Target, a response regulator receiver protein from Verrucomicrobiota: MSAVLAQIYIIDDEASVCTAYARLIRSAKMHPQMFASVEDFLRSEFTDENACVISDIQMPGISGIELPALLLKAGHKLPVIFVTAHDTPEARELAQTAGGAAYFRKPVDSQALLDAIEWSLRGQRHS

Starting nanobody, numbered sequentially along the chain: QVQLQESGGGLVQAGGSLRLSCAASGNISTLFLMGWYRQAPGKEREFVAAINALGLAGYADSVKGRFTISRDNAKNTVYLQMNSLKPEDTAVYYCASIDDGYWGQGTQVTVSS

Here is the predicted structure of the unmutated complex.
Amino acid sequence: MSAVLAQIYIIDDEASVCTAYARLIRSAKMHPQMFASVEDFLRSEFTDENACVISDIQMPGISGIELPALLLKAGHKLPVIFVTAHDTPEARELAQTAGGAAYFRKPVDSQALLDAIEWSLRGQRHS
Amino acid sequence: QVQLQESGGGLVQAGGSLRLSCAASGNISTLFLMGWYRQAPGKEREFVAAINALGLAGYADSVKGRFTISRDNAKNTVYLQMNSLKPEDTAVYYCASIDDGYWGQGTQVTVSS
Repeated sequence: MSAVLAQIYIIDDEASVCTAYARLIRSAKMHPQMFASVEDFLRSEFTDENACVISDIQMPGISGIELPALLLKAGHKLPVIFVTAHDTPEARELAQTAGGAAYFRKPVDSQALLDAIEWSLRGQRHS
Repeated sequence: QVQLQESGGGLVQAGGSLRLSCAASGNISTLFLMGWYRQAPGKEREFVAAINALGLAGYADSVKGRFTISRDNAKNTVYLQMNSLKPEDTAVYYCASIDDGYWGQGTQVTVSS
């Protein structure tokens, strides 16, 4: 089976953040796709295979926190890694209850983010 | 602040087993992604396994099928069951809160041939 690059969907309304994550993801030989909103991501053609989402929580429109439930309702098993500038114990509890795969406070350590992405891809193969 | 303390390391014969523990203490909010890394002499620290708050586990290819990560959220403790150990598994093993950047001090695992 030919290896297809992992698909990493980035959702953040700050374009500079998306560009920075995309650069990092490409350097690890994965394929990034950038979206300014949850709505734009949900309208796109995305895959569950060898893929994960990195989503900011606080954005105009649909909050990133709603994404795991929306994906599950649509029949997708796509892990969501949350990132946030507003880290509180309440936000962490909300992210866990929402079904987030991982949770990071901005600014995110590059290697830690890559490790979480790789972990989430491997977890898809070991339920 | 969170402190991570590893235990369970030691000397074991190839083919043997060890169980590592990592206890978290301090001002603990939800610890999302907890994991194990290892560093052999002269090598970079490498990922071994991680488990999230929901119990989903993932492993490096080199340990898949031999190591099992688990967690007890009530005790804020993460475990690494290491079976079928090889001399190549010899390293200092570090517990980490991957998303928060907390690290333990490490525990030595030595696998003799």

All structures and effects on binding described here are computed predictions rather than measurements.

## Trial 1: A50G

Q: The binder's A50, in CDR2, lies against the target's W119 and hydrogen-bonds to it through its backbone. What does A50G do?

A: Predicted affinity is much lower, and the binder cannot be placed reliably. Glycine removes a methyl group and loosens the backbone, either of which could unsettle the fit around the tryptophan.

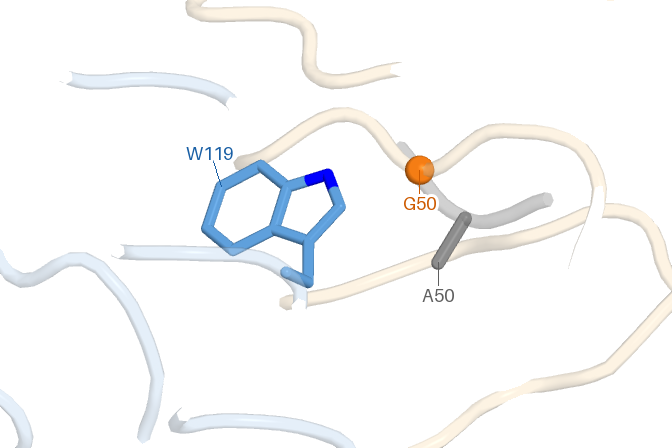
A50G beside the target's W119, with the old side chain gray, the new one orange and target residues blue. Dashes in these pictures mark polar contacts in a single prediction; the text follows the consensus of the predictions, so the two can differ.

## Trial 2: D100W

Q: In CDR3, the binder's D100 forms a salt bridge with the target's R92. How does D100W fare?

A: It is a far poorer predicted binder. The tryptophan rests against R92, but that contact apparently cannot make up for the lost charge pair, and the bulky ring may be hard to accommodate.

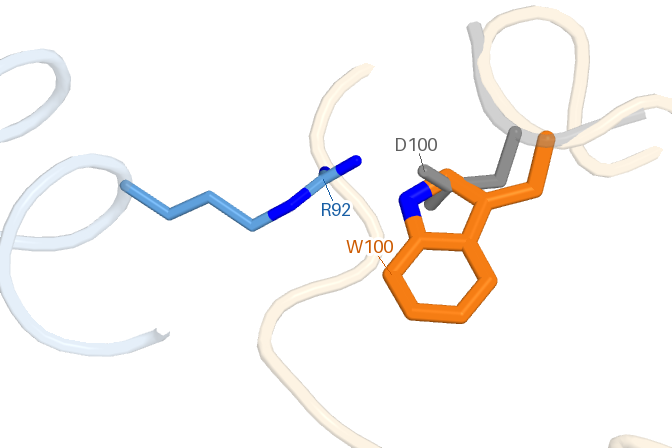
D100W with the target's R92.

## Trial 3: N52F, G58P and D99G

Q: The binder's N52 (CDR2) hydrogen-bonds to the backbone of target A101 and touches W119. Its G58 (CDR2) grazes W119, and its D99 (CDR3) lies against target Y103 and F104. What follows from N52F, G58P and D99G together?

A: Predicted affinity falls. F52 contacts the target's A101, A102, A116 and W119, P58 meets W119, and G99 makes a backbone hydrogen bond with target R105. However, the binder shifts, losing the hydrogen bonds from its Y37 to target D115 and from its A50 to W119. The new contacts seem a poor trade, though no single mutation can be blamed.

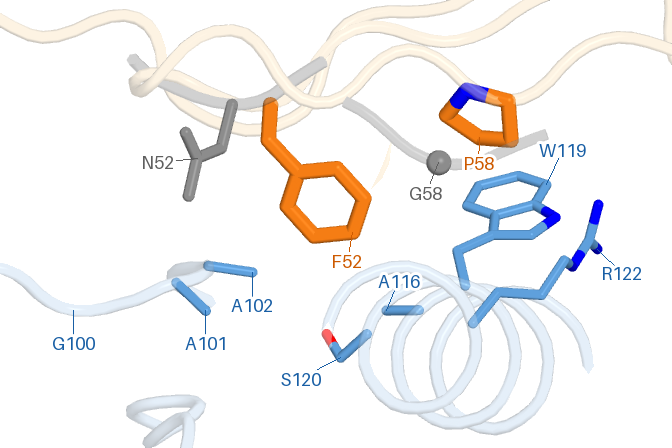
N52F and G58P with the target's G100, A101, A102, A116, W119, S120 and R122.

## Trial 4: L33M, A57Y and G58D

Q: The binder's L33, in CDR1, nestles against target A116 and W119. In CDR2, A57 brushes target W119 and G123, and G58 brushes W119. What happens with L33M, A57Y and G58D?

A: Predicted affinity drops sharply, and no dependable complex emerges. A more flexible chain, a large ring and a negative charge arrive near W119 at once, so their effects cannot be separated.

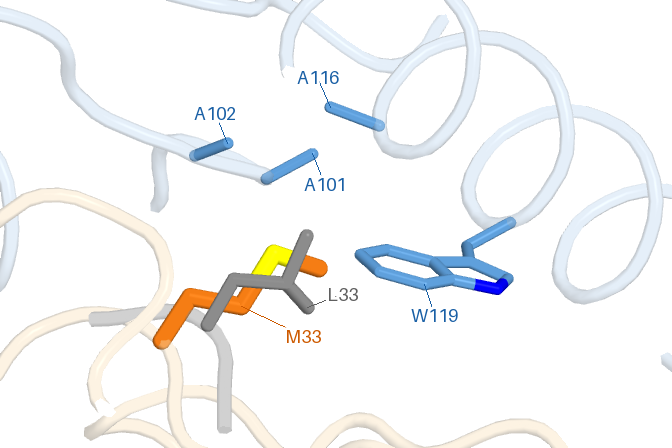
L33M with the target's A101, A102, A116 and W119.

## Trial 5: F32G

Q: The binder's F32, in CDR1, contacts the target's A95, Q96, A101, A102 and Y103. What is the effect of F32G?

A: The variant is a much poorer predicted binder, with an uncertain position on the target. The ring bridges a target helix and the neighboring strand, and removing it probably leaves that patch unfilled.

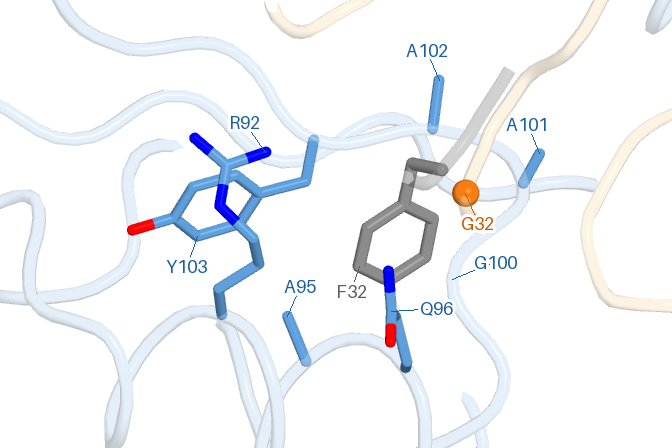
F32G with the target's R92, A95, Q96, G100, A101, A102 and Y103.

## Trial 6: I51N

Q: The binder's I51, in CDR2, has only marginal contact with target W119. How does I51N compare?

A: Predicted affinity is lower. N51 remains peripheral, while the binder's L56 gains contact with W119 and its K64 loses packing against target H126. These changes explain little. Isoleucine here usually faces the nanobody's core, so a polar replacement may weaken support for the loop.

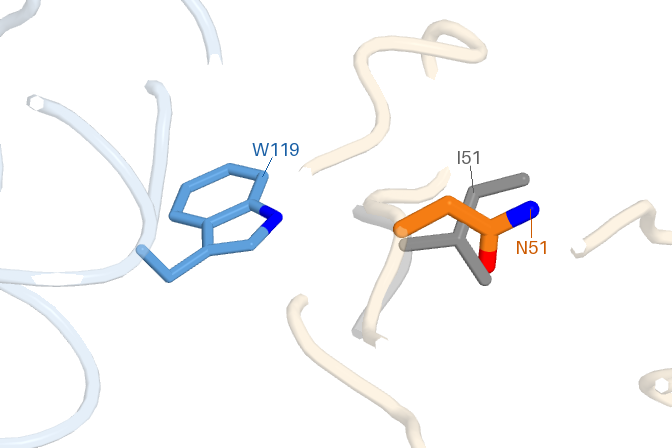
I51N near the target's W119.

## Trial 7: S29D, L33R and A57L

Q: The binder's S29, in CDR1, touches target P89, its L33 contacts A116 and W119, and its A57 skims W119 and G123. What comes of S29D, L33R and A57L?

A: This is a far poorer predicted binder, and its placement is unreliable. Charged arginine plausibly suits the nonpolar site of L33 badly, but the other mutations may contribute.

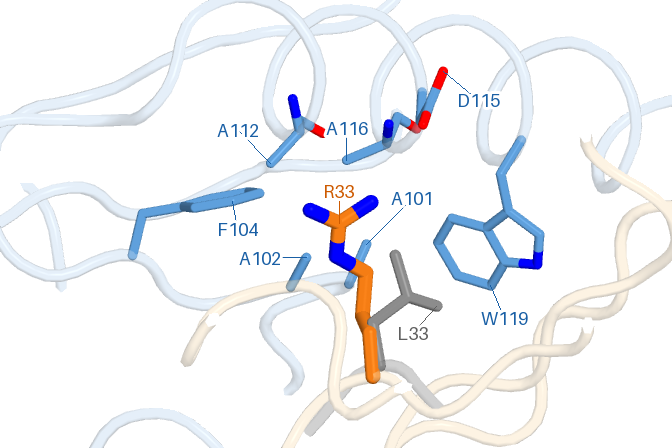
L33R laid onto the earlier design's pose, with the target's A101, A102, F104, A112, D115, A116 and W119.

## Trial 8: N52D

Q: The binder's N52 sits against target W119 and hydrogen-bonds to the backbone of A101. What does N52D change?

A: Predicted affinity is far lower, with no trustworthy binding arrangement. Aspartate has nearly the same shape, but it is charged and its side chain cannot donate a hydrogen bond. The site likely needs the neutral amide.

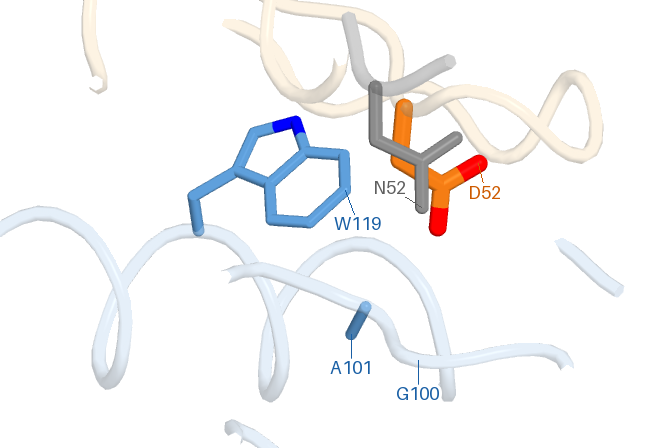
N52D with the target's G100, A101 and W119.

## Trial 9: T30R

Q: In CDR1, the binder's T30 hydrogen-bonds through its backbone to target R92. How does T30R turn out?

A: The result is a poorer predicted binder. R30 keeps that bond, lies along R92 and gains a salt bridge with target D87. It also brings positive charge close to the target's R92 and R105, and repulsion may outweigh the gain.

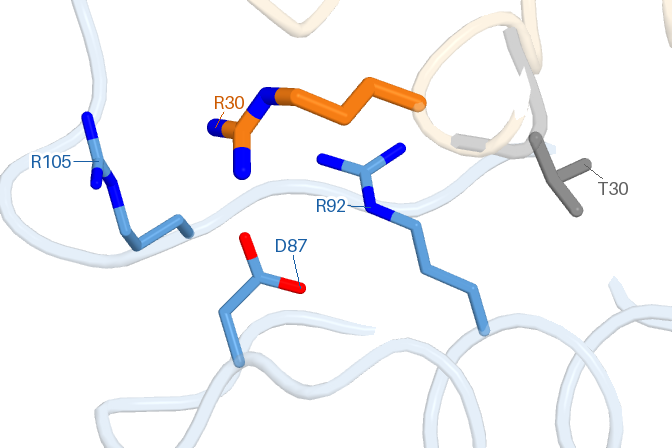
T30R with the target's D87, R92 and R105, the old binder laid onto the new pose.

## Trial 10: L33K

Q: The binder's L33 rests on target A116 and W119. What happens with L33K alone?

A: Predicted affinity falls steeply, and the complex cannot be modelled with confidence. Lysine probably fits this nonpolar surface less well than branched leucine, and its charge is costly to bury. The earlier variants carrying methionine or arginine here are consistent with a preference for leucine.

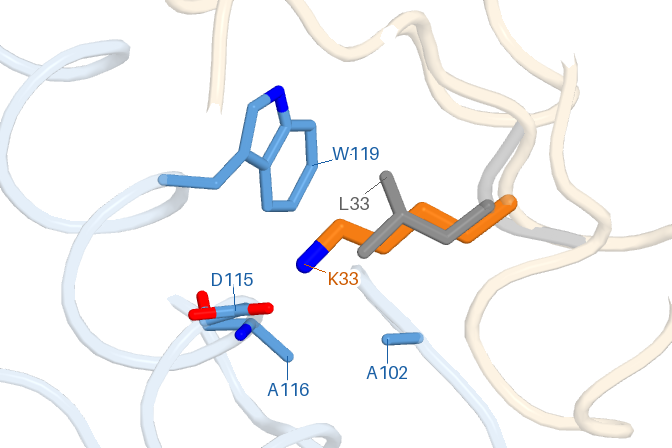
L33K laid onto the earlier design's pose, with the target's A102, D115, A116 and W119.

## Trial 11: T30I

Q: The binder's T30 holds target R92 by a backbone hydrogen bond. What does T30I do?

A: Predicted affinity is higher, making this the best design so far. I30 retains the bond and settles against the target's R92, E93 and Q96. Elsewhere, binder D99 gains a hydrogen bond to the backbone of target Y103, while binder F47 loses contact with W119. Isoleucine likely covers the hydrocarbon parts of the helix's side chains without the repulsion arginine brings.

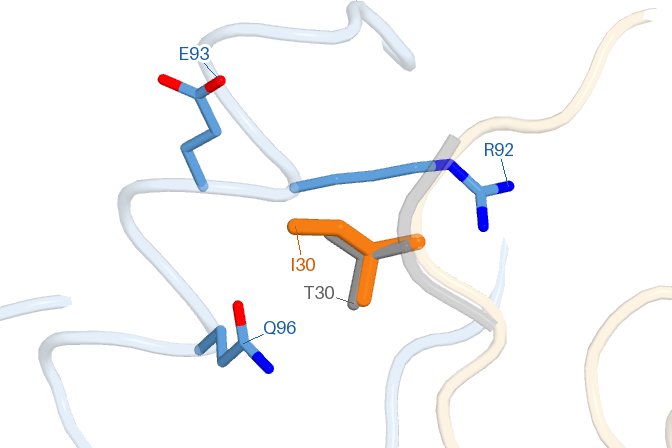
T30I with the target's R92, E93 and Q96.

## Trial 12: F32L

Q: With T30I carried forward, the binder's F32 touches target R92, A95, Q96, A102 and Y103. How does F32L fare?

A: It is a much poorer predicted binder, and no reliable pose is found. Leucine is hydrophobic too, which suggests the site depends on the size or flatness of the ring.

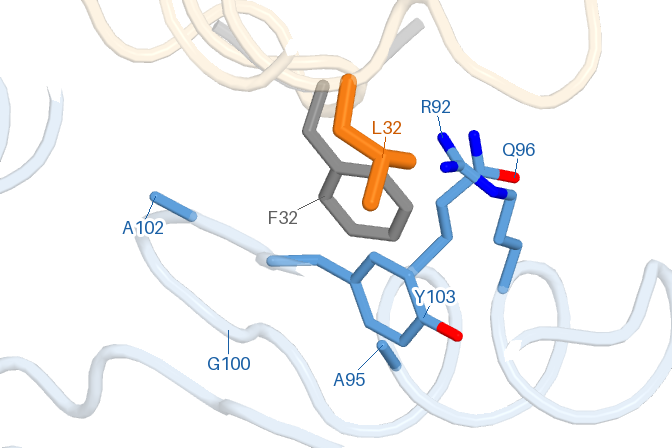
F32L with the target's R92, A95, Q96, G100, A102 and Y103.

## Trial 13: F32I

Q: The binder's F32 spans the same target patch, from R92, A95 and Q96 to A102 and Y103. What about F32I?

A: Predicted affinity is much lower. I32 reaches only A102 and Y103. The binder's I30 also loses its hold on R92, and its D99 leaves target F104. Like glycine and leucine, isoleucine seems unable to bridge helix and strand as the ring does.

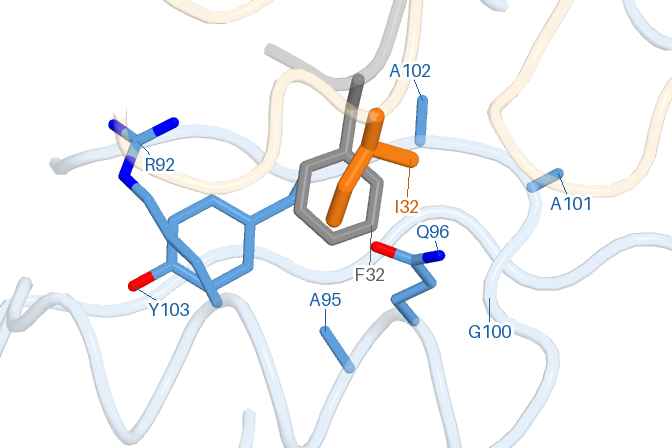
F32I with the target's R92, A95, Q96, G100, A101, A102 and Y103.

## Trial 14: S29A, A57V and D100S

Q: The binder's S29 now grazes target R92, its A57 grazes W119, and its D100 forms the salt bridge with R92. What follows from S29A, A57V and D100S?

A: Predicted affinity is essentially unchanged, and the mutations are not kept. All three new residues make only glancing contact. The binder's D99 takes over the salt bridge with R92, while giving up its hydrogen bond to target Y103. That handover, absent with D100W, may explain why losing D100 is tolerated here.

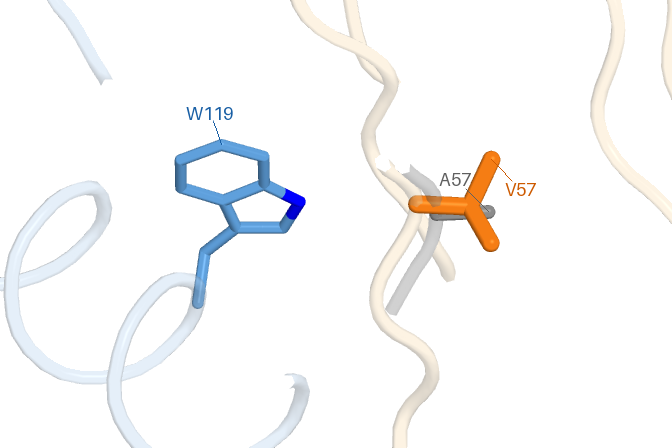
A57V near the target's W119.

## Trial 15: L54N

Q: In the best design so far, the binder's L54, in CDR2, lies against target G99. What is the effect of L54N?

A: The variant is a better predicted binder, and L54N is carried forward with T30I. N54 hydrogen-bonds to the backbone of target Q96. Meanwhile, binder F32 trades contact with R92 for A101, and binder D99 loses its bond to Y103. Backbone groups exposed at the end of a helix probably suit an amide better than a hydrocarbon.

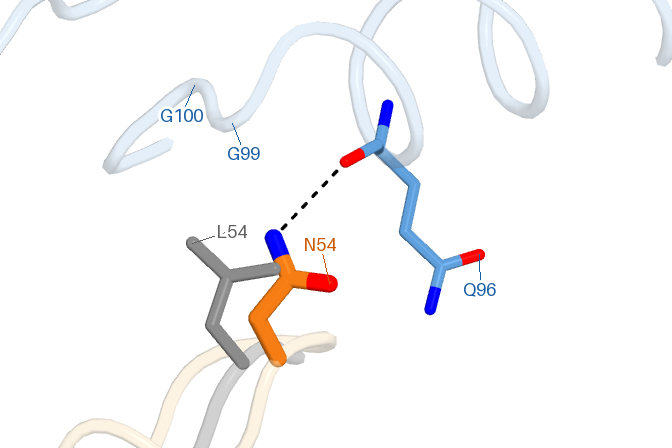
L54N with the target's Q96, G99 and G100.

## Trial 16: A53V, G58A and Y59S

Q: In CDR2, the binder's A53 touches target Q96 and hydrogen-bonds to it through its backbone. Its G58 skims W119, and its Y59 skims target R122. What do A53V, G58A and Y59S do together?

A: Predicted affinity rises, and all three are kept. V53 contacts Q96 without the backbone bond, A58 meets R122, and S59 stays marginal. Binder N54 adds a hydrogen bond to the Q96 side chain, while I30 loses contact with that residue. A closer CDR2 fit may be responsible, but no mutation can be credited individually.

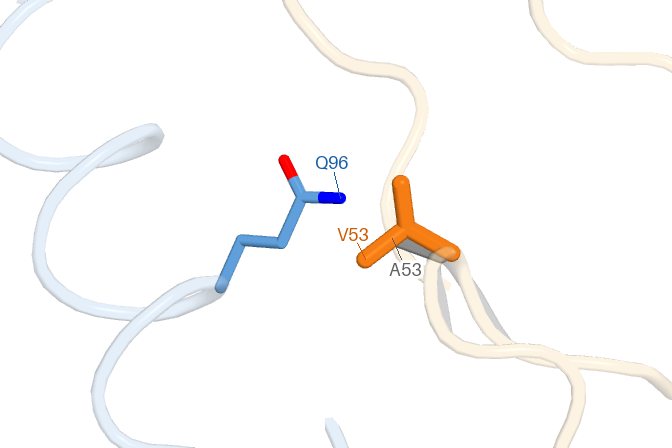
A53V with the target's Q96.

## What the target wants

The best design overall carries T30I, A53V, L54N, G58A and Y59S. Its predicted affinity is much higher than the starting design's, and its interface is modelled with confidence.

Final sequence: QVQLQESGGGLVQAGGSLRLSCAASGNISILFLMGWYRQAPGKEREFVAAINVNGLAASADSVKGRFTISRDNAKNTVYLQMNSLKPEDTAVYYCASIDDGYWGQGTQVTVSS

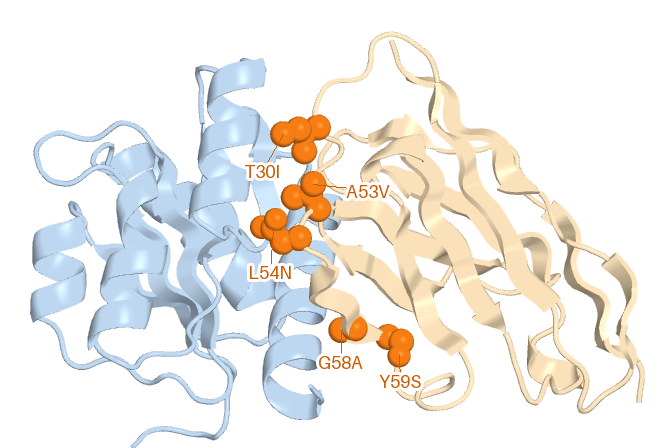
The whole final complex, with the target pale blue, the binder pale orange and side chains that differ from the start as orange spheres.

The predictions favor phenylalanine at binder position 32, spanning the target from A95 and Q96 to Y103. Around the target's W119, they favor leucine at binder position 33, alanine at 50 and a neutral amide at 52, supported by isoleucine at 51. Along the target's R92 to Q96 helix, they favor an uncharged, nonpolar side chain at binder position 30, a hydrogen-bonding amide at 54 and a CDR3 aspartate paired with R92. Binder V53, A58 and S59 are supported only as a set. The binder's framework residues Y37 and K64 also hydrogen-bond to target D115 and H126, though neither is mutated in any trial.

On the binder, the predictions argue against shrinking F32 or A50, placing charge at 33 or 52, making 51 polar, putting tryptophan at 100, and bringing positive charge near the target's R92 and R105.